# Nanobody mutations at the interface with an RND transporter

The target was an RND transporter from Pseudomonadota.

Target sequence: MSHSRRVAIVILLGLVLASCDKKPPEAPPSLPRVERPVLVLNLKPEATLRINIPRAALVERGGIPGVFVLNEAGEARFRLVRPGRTGGTQVEILSGLHGNETLVLGELGAVHDGTPVATK

Starting nanobody, numbered sequentially along the chain: QVQLQESGGGLVQAGGSLRVSCAASGRTFSDYTFAWFRQAPGKEREFLAAMSWNGKTHYGDSVRGRFTISRDYAKNSVDLQLDGLRPEDTAVYYCAANPNQPFATDSEFYDYWGQGTQVTVSS

Modelled complex:
């Protein structure tokens, strides 16, 4: 019963797949790369008990306070934090940071989860 | 508190290499983050590389793979090896230091600066 609609399309399908409109089905769309200054925490262990960051690194997305952390692939990832006391240009982070992160600074309105970041 | 003095600048042919050094007086490497910046005429200071208190390094994307930051314990200096030099690398190279942790790649976060050393790359 498995006749035989041998599809002469195999050659055409191969050419179409190789030349035209095929992209990997699982690949997400790339976000535009941005250039931003960064903040390298790299804290001594005793300093991780009380982490302060510039207020400029703190953002809200959908009413949720967070920061953008660079991952090993160079992509910004939104991370929820609990902010605490504010002092001048600094804000205490009560939870969400370990002291070994690299945070994105600068203009953050164009930065989204997954945005590739070149360190400037 | 810390005083910084750059040396090792000069004229070099394109494709060549040069080593600039930042001598730091009065402090150990564990007390400071050290960074290298450069400034070409009419441009803002550009972050090149930093070495933090525990020797961890960070590079600006424009120089990653060409420039290498290191410590020289014999000279008590933080050095920047400049390889694959191009005419667009021509600039004054500045050493900076900051006792604060964390640190940023923005030049305004650094309290201590050297006078700079000129690097000129000719064709």
């Amino acid at each position: 019963m498995s006749h035989s609609r041998r599809v002469a399309i195999v050659i055409l399908l191969g050419l179409v797949l190789a030349s035209c409109d095929k992209k990997p089905p699982e690949a997400p769309p790339s976000l535009p790369r941005v250039e931003r200054p960064v903040l390298v925490l790299n804290l001594k262990p005793e300093a991780t008990l009380r982490i302060n960051i510039p207020r400029a690194a703190l953002v809200e997305r959908g009413g949720i306070p967070g920061v953008f952390v660079l991952n090993e692939a160079g992509e910004a990832r939104f991370r929820l934090v609990r902010p605490g006391r504010t002092g001048g240009t600094q804000v205490e982070i009560l939870s969400g940071l370990h002291g070994n992160e690299t945070l994105v600074l600068g203009e953050l309105g164009a930065v989204h989860d997954g945005t590739p970041v070149a360190t400037k | 508190q810390v005083q910084l003095q750059e040396s090792g600048g000069g004229l070099v042919q394109a494709g060549g290499s040069l080593r600039v050094s930042c001598a730091a007086s009065g402090r150990t490497f564990s007390d400071y983050t050290f960074a290298w910046f450069r400034q070409a005429p009419g441009k803002e200071r550009e972050f090149l590389a930093a070495m933090s208190w525990n020797g961890k390094t960070h590079y600006g994307d424009s120089v990653r793979g060409r420039f290498t930051i290191s410590r020289d314990y014999a000279k008590n200096s933080v050095d920047l090896q400049l390889d694959g030099l191009r005419p667009e690398d021509t600039a004054v190279y500045y050493c900076a230091a900051n006792p604060n942790q964390p640190f940023a790649t923005d030049s305004e976060f650094y309290d201590y600066w050297g006078q700079g050393t000129q690097v000129t790359v000719s064709s």

All structures and binding effects described here were computed rather than measured.

## The middle of CDR3, with CDR1 and CDR2

After P102V/F103S/A104S in CDR3, the binder was predicted to bind more tightly, and this mutant became the baseline. V102 still lay against target L39 and L41, though no longer L43. S103 gave up packing on target V40 but kept the backbone hydrogen bond to it, while S104 added a hydrogen bond to the backbone of target V38. Elsewhere, binder D31 gained a salt bridge to target K44, and binder Q101 and S52 gained a backbone hydrogen bond and packing, respectively, with target N42. Binder D61 lost its backbone bond to target T119. Removing the proline may have let the loop pair better with the target strand, but no mutation was tested alone.

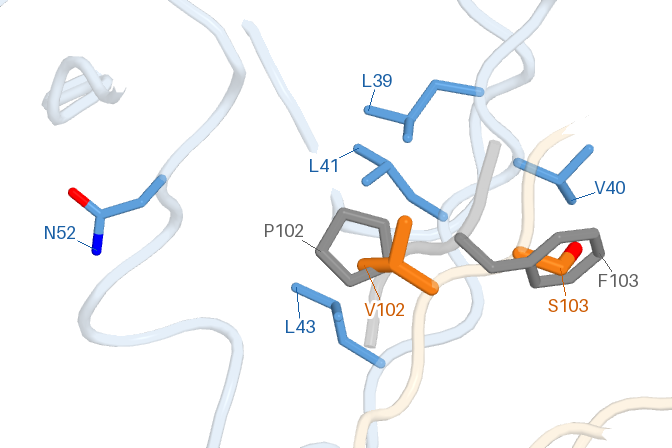
P102V and F103S beside target L39, V40, L41 and L43, with old side chains in gray, new ones in orange and target residues in blue. Each close-up shows one of several predicted models, with close polar atoms joined by dashes; some don't hold up in repeat predictions, and the text doesn't count them.

The double mutation D31L/T105V greatly weakened predicted binding, and the mutant could not be placed reliably on the target. In the baseline, D31 paired with target K44, while T105 hydrogen-bonded to the backbones of target V38 and K120. Leucine removed the charge, and valine kept the shape of threonine without its hydroxyl, so either polar loss could have been responsible.

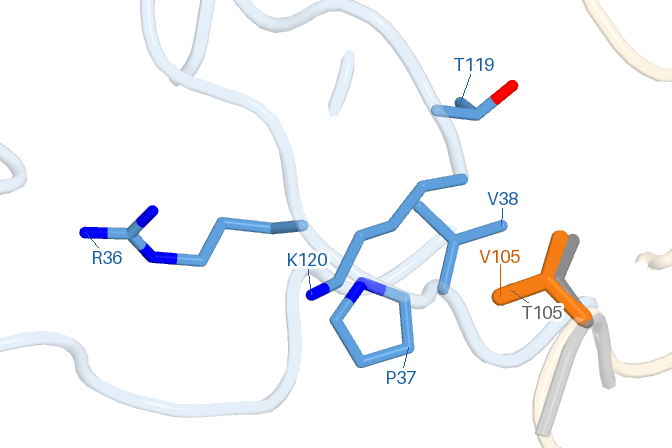
T105V laid onto the baseline pose, near target P37, V38, T119 and K120.

The model suggested that S52A/W53F/T105E left affinity far lower than before. It gave no dependable structure for the complex. In CDR2, S52 and W53 had both hydrogen-bonded to target N42, which alanine and phenylalanine side chains cannot do. Glutamate was also a plausible misfit at binder position 105, where a short, neutral residue had met the target backbone.

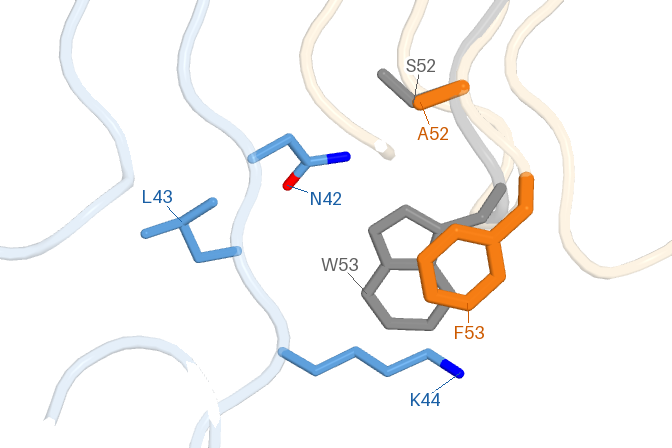
W53F and S52A superimposed on the baseline pose, with target N42, L43 and K44.

Predicted binding after N54S/F109V was about the same, and the baseline was kept. S54 preserved the hydrogen bond to target N42. In CDR3, V109 still touched target L39 but no longer reached target P54 or L105, suggesting that the full spread of the aromatic ring was dispensable in this combination.

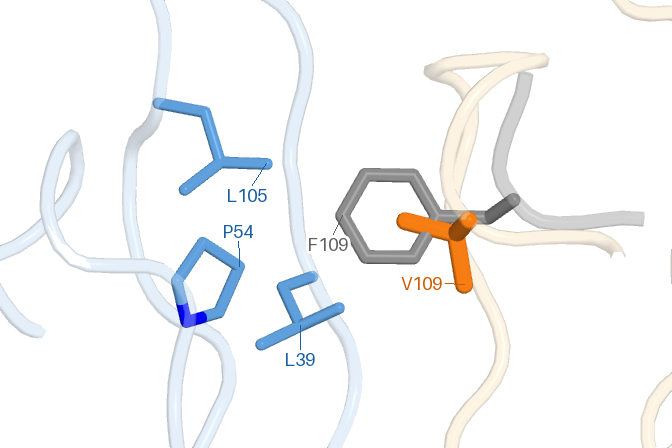
F109V beside target L39, P54 and L105.

After S104E/T105K, the binder was expected to bind much more loosely, and its position on the target was uncertain. Both original residues had hydrogen-bonded to the backbone of target V38. Long, charged replacements probably fitted poorly where the two chains ran so close together.

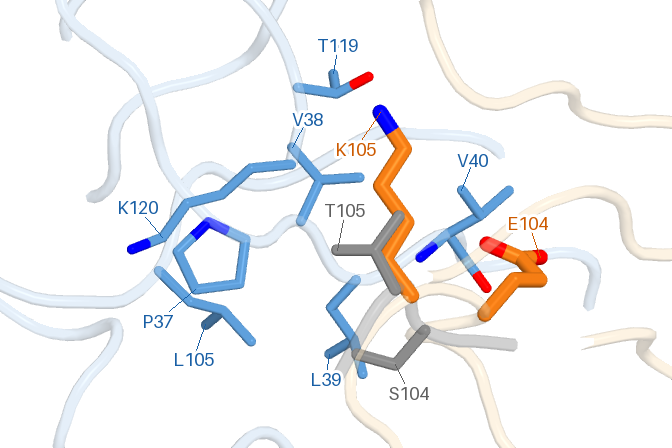
T105K and S104E laid onto the baseline pose, near target V38, L39, T119 and K120.

The conservative pair S52T/S104T sharply weakened modelled binding. T52 retained the hydrogen bond and packing with target N42, and T104 retained the contacts with target V38 and L39, so the contacts did not explain the loss. An added methyl group may have strained one or both sites.

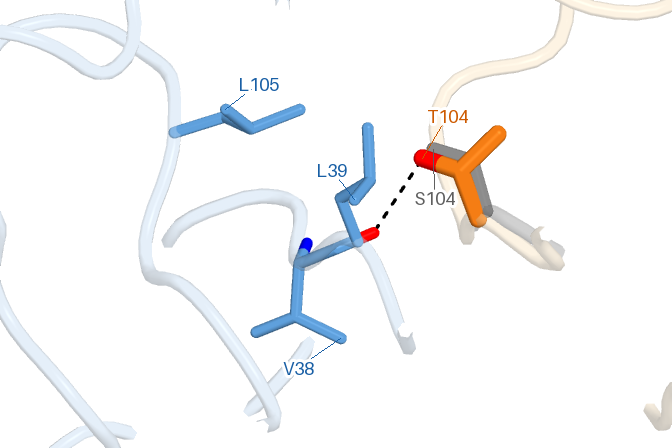
S104T with target V38, L39 and L105.

The model suggested that S103D alone left affinity far below the baseline. D103 kept the backbone hydrogen bond to target V40 and also packed against that residue. A likely cost was the partial removal of water from a carboxylate beside a hydrophobic side chain, with no salt bridge in return.

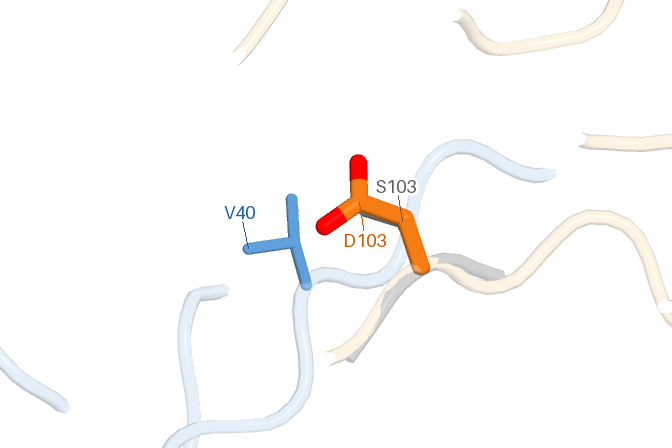
S103D beside target V40.

Computed binding after D31R/T105Q/F109W was much weaker, with no trustworthy placement of the binder. Arginine put a positive charge where D31 had paired with target K44, and glutamine replaced the compact threonine that had bonded to target V38 and K120. Tryptophan enlarged the ring that had rested on target L39, P54 and L105. Any of these could have contributed.

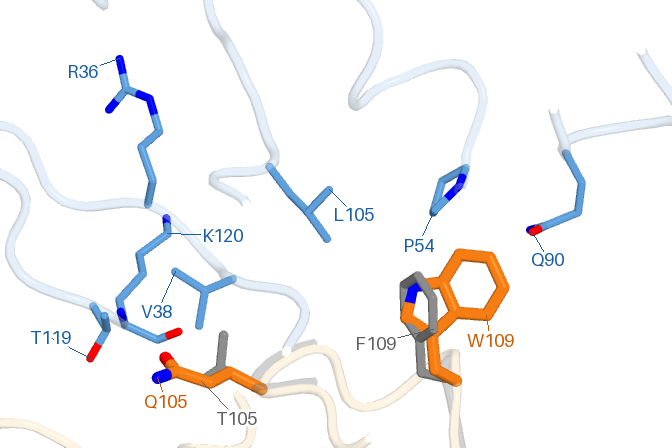
F109W and T105Q superimposed on the baseline pose, with target V38, P54, L105 and K120.

## CDR2 and the C-terminal side of CDR3

After N54V/K56S/H58L in CDR2, the binder was predicted to bind more loosely. V54 lost the hydrogen bond to target N42, S56 made only marginal contact, as the lysine had, and L58 merely grazed target V40, on which the histidine had packed. Binder S52 and Q101 also lost their hydrogen bonds to target N42, and Q101 its packing on target L43. New packing of binder T105 on target T119 apparently did not offset the disruption around N42.

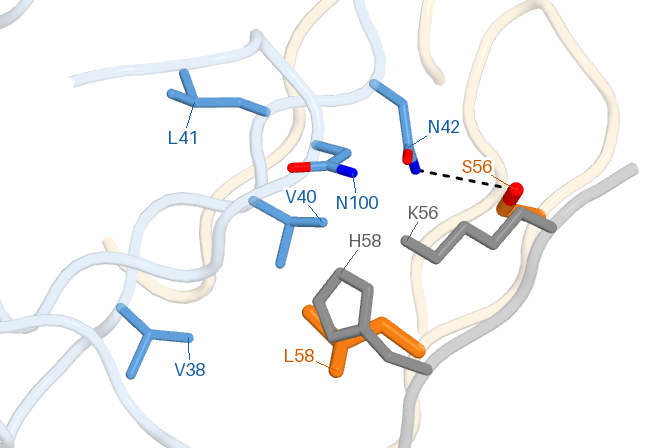
H58L and K56S near target V38, V40, L41 and N42.

The CDR3 combination S103D/D106I/F109W greatly weakened predicted binding. I106 packed on target P37 and L105, where the aspartate had only brushed P37, while W109 kept target L39 and P54 but lost L105. D103 retained its backbone bond to target V40. Because S103D had been very costly alone, it could have masked any benefit from the other mutations.

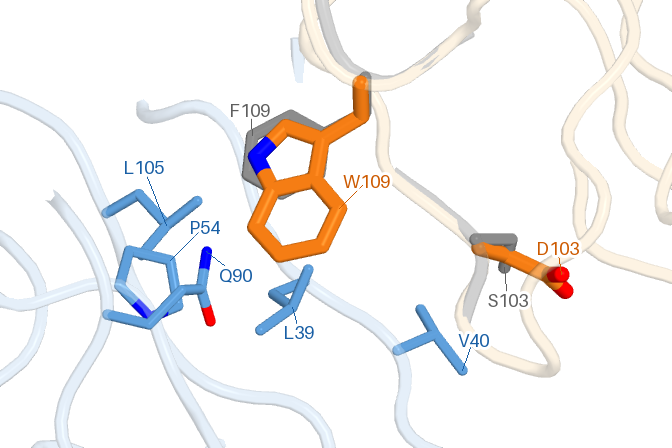
F109W and S103D with target L39, V40, P54 and L105.

The model suggested that S103D/F109R left affinity lower than the baseline. D103 again lay against target V40, and R109 kept contact with target P54 but not L39 or L105. The loss was smaller than with S103D alone, a difference the contacts did not account for.

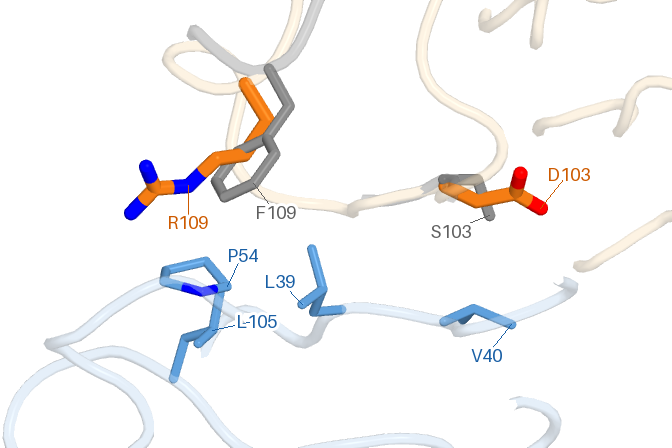
F109R and S103D beside target L39, V40, P54 and L105.

Predicted binding after D106L was stronger, and the mutation was carried into the baseline. Leucine packed against target P37, which the aspartate had scarcely reached, and neighbouring binder T105 gained packing on target K120. The gain from this single change suggested that the nonpolar proline ring was better matched by a hydrophobic side chain than by a charged one.

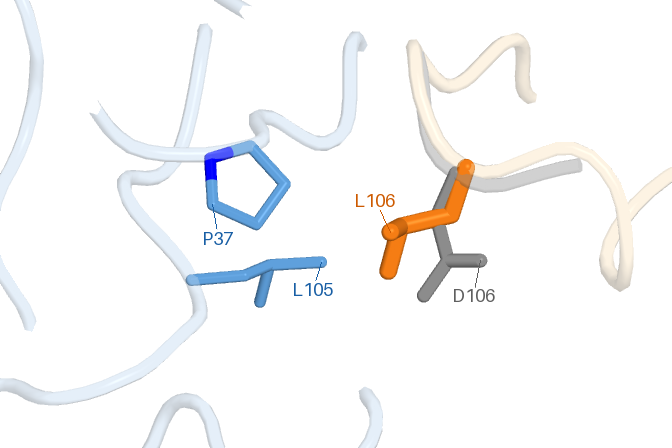
D106L near target P37 and L105.

## CDR1 and the contacts along target P37 to N42

After Y32W/S103M, the binder was expected to bind more tightly, and both mutations joined the baseline. M103 kept the backbone bond to target V40 and added packing on it, although binder S104 lost its packing on target L39. Neither tyrosine nor tryptophan at CDR1 position 32 made a persistent target contact. The nonpolar pairing of methionine and valine was a plausible source of the gain, but an indirect effect of W32 could not be excluded.

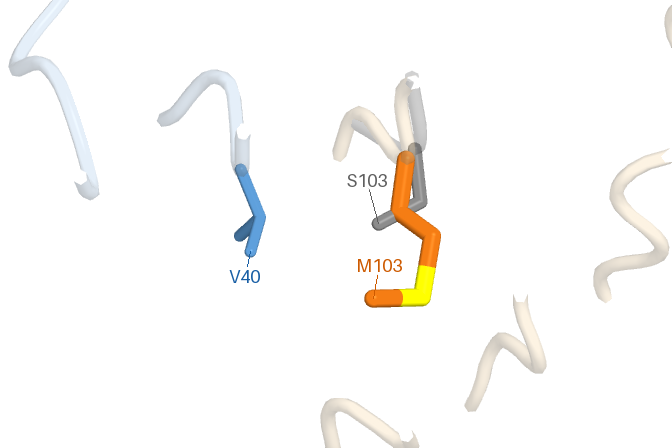
S103M beside target V40.

The single CDR2 mutation S52R severely weakened modelled binding and left the binder without a well-defined position. Serine had both packed on and hydrogen-bonded to target N42. The much larger arginine probably could not be accommodated there.

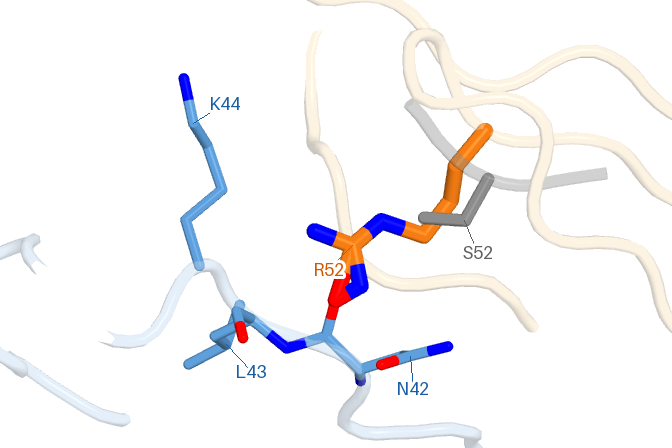
S52R with target N42, L43 and K44.

The model suggested that K56E left affinity lower than before. In this baseline, binder K56 rested against target N42, whereas glutamate made only glancing contact. Lost packing or the reversal of charge may have mattered, although no salt bridge to the target was involved.

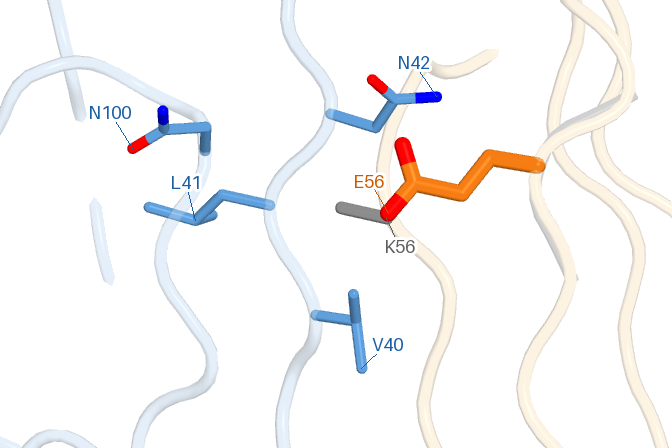
K56E near target V40, L41, N42 and N100.

Computed binding after T105I/L106G was far weaker. I105 packed on target P37 and K120 but made none of the threonine's hydrogen bonds to target V38 and K120. G106 lost the leucine's contact with target P37, and binder S104 no longer bonded to target V38. Packing by isoleucine apparently could not replace this combination of polar and hydrophobic contacts.

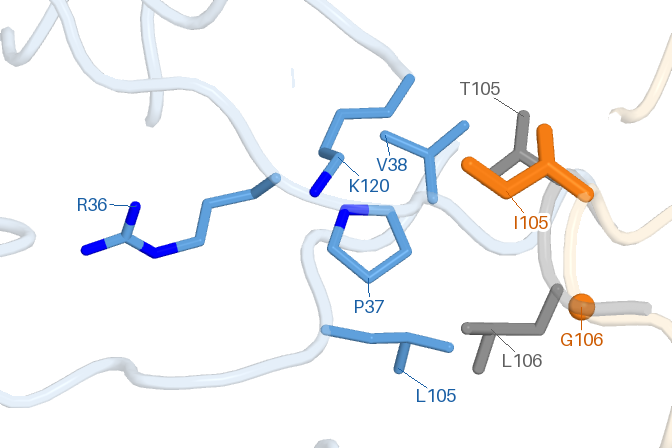
T105I and L106G beside target P37, V38, L105 and K120.

## The end of CDR2 and target T119

After H58Y/S104A, the binder was predicted to bind more tightly, and this mutant became the baseline. Y58 kept the histidine's packing on target V38, V40 and T119 and added a hydrogen bond to T119. A104, a return to the starting residue, gave up the hydrogen bond to target V38 and only skimmed V38 and L39. The tyrosine's new bond may explain the gain, although the mutations were not separated. A hydroxyl at binder position 104 was evidently not essential here.

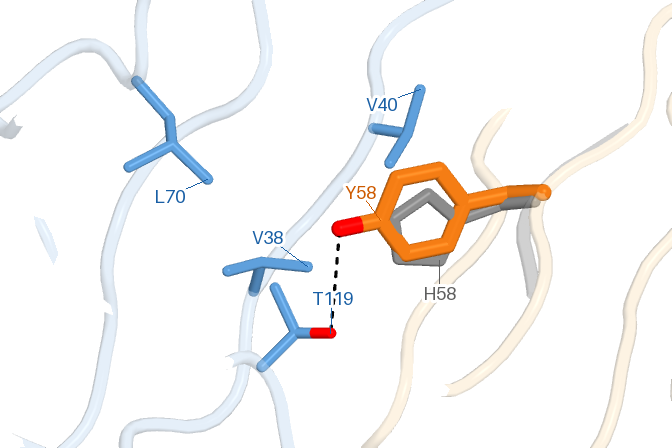
H58Y with target V38, V40, L70 and T119.

The CDR2 combination N54S/Y58Q/Y59F left predicted binding essentially unchanged and was not carried forward. S54 again held the hydrogen bond to target N42, and F59, like the tyrosine before it, only brushed target T119. Q58 packed on target V40 but lost the contacts with V38 and T119. Binder framework residue D61 may have compensated, as it gained packing on target A118 and T119 and a backbone hydrogen bond to T119.

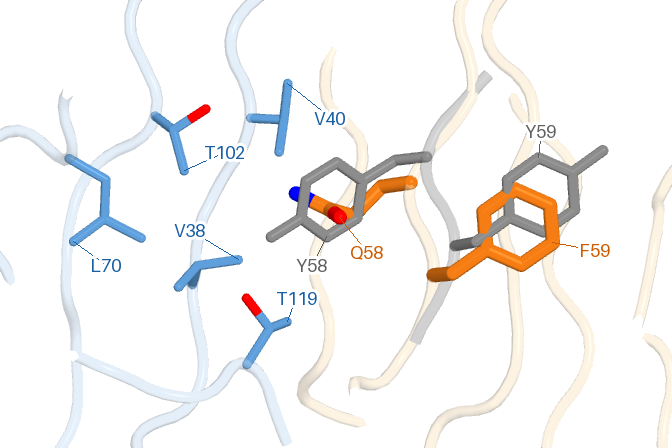
Y58Q and Y59F near target V38, V40 and T119.

## The interface as a whole

The best design was the baseline established by H58Y/S104A. It differed from the start by Y32W/H58Y/P102V/F103M/D106L, had a confidently modelled interface, and was predicted to bind far more strongly than the starting nanobody.

Final sequence: QVQLQESGGGLVQAGGSLRVSCAASGRTFSDWTFAWFRQAPGKEREFLAAMSWNGKTYYGDSVRGRFTISRDYAKNSVDLQLDGLRPEDTAVYYCAANPNQVMATLSEFYDYWGQGTQVTVSS

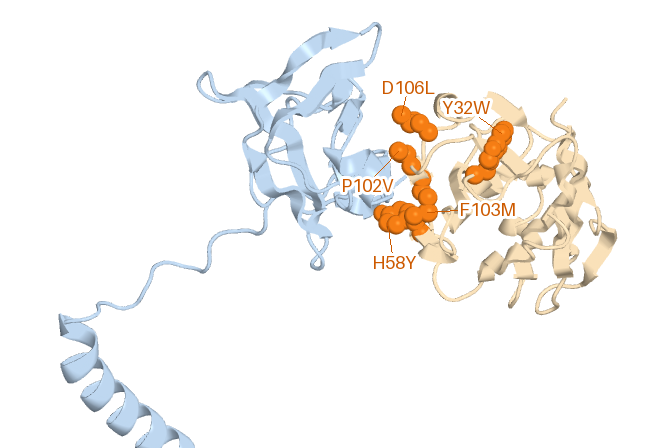
The final complex, with the target in pale blue, the binder in pale orange and side chains that differ from the start as orange spheres.

The predictions favored a CDR3 that ran along the target strand, with binder Q101, M103 and T105 forming backbone hydrogen bonds to target N42, V40 and V38. Nonpolar side chains accompanied this pairing: binder V102 on target L39 and L41, M103 on target V40, and L106 on target P37. Of these, only the leucine's benefit was isolated. Binder F109 covered target L39, P54 and L105, although valine was tolerated in one combination. Position 104 accepted alanine or serine. Every mutant that replaced T105 fared far worse, which argued for keeping threonine, though each also carried other mutations.

Outside CDR3, the predictions favored surrounding target N42 with a small hydrogen-bonding side chain at binder position 52, tryptophan at 53, asparagine or serine at 54, and lysine at 56. The best design also paired binder D31 with target K44, and binder Y58 and D61 with target T119. The predictions weighed most directly against aspartate at binder position 103, arginine at 52 and glutamate at 56. They also disfavored combinations that enlarged position 104 beyond serine or stripped hydrogen bonds from target N42 or the backbone of target V38.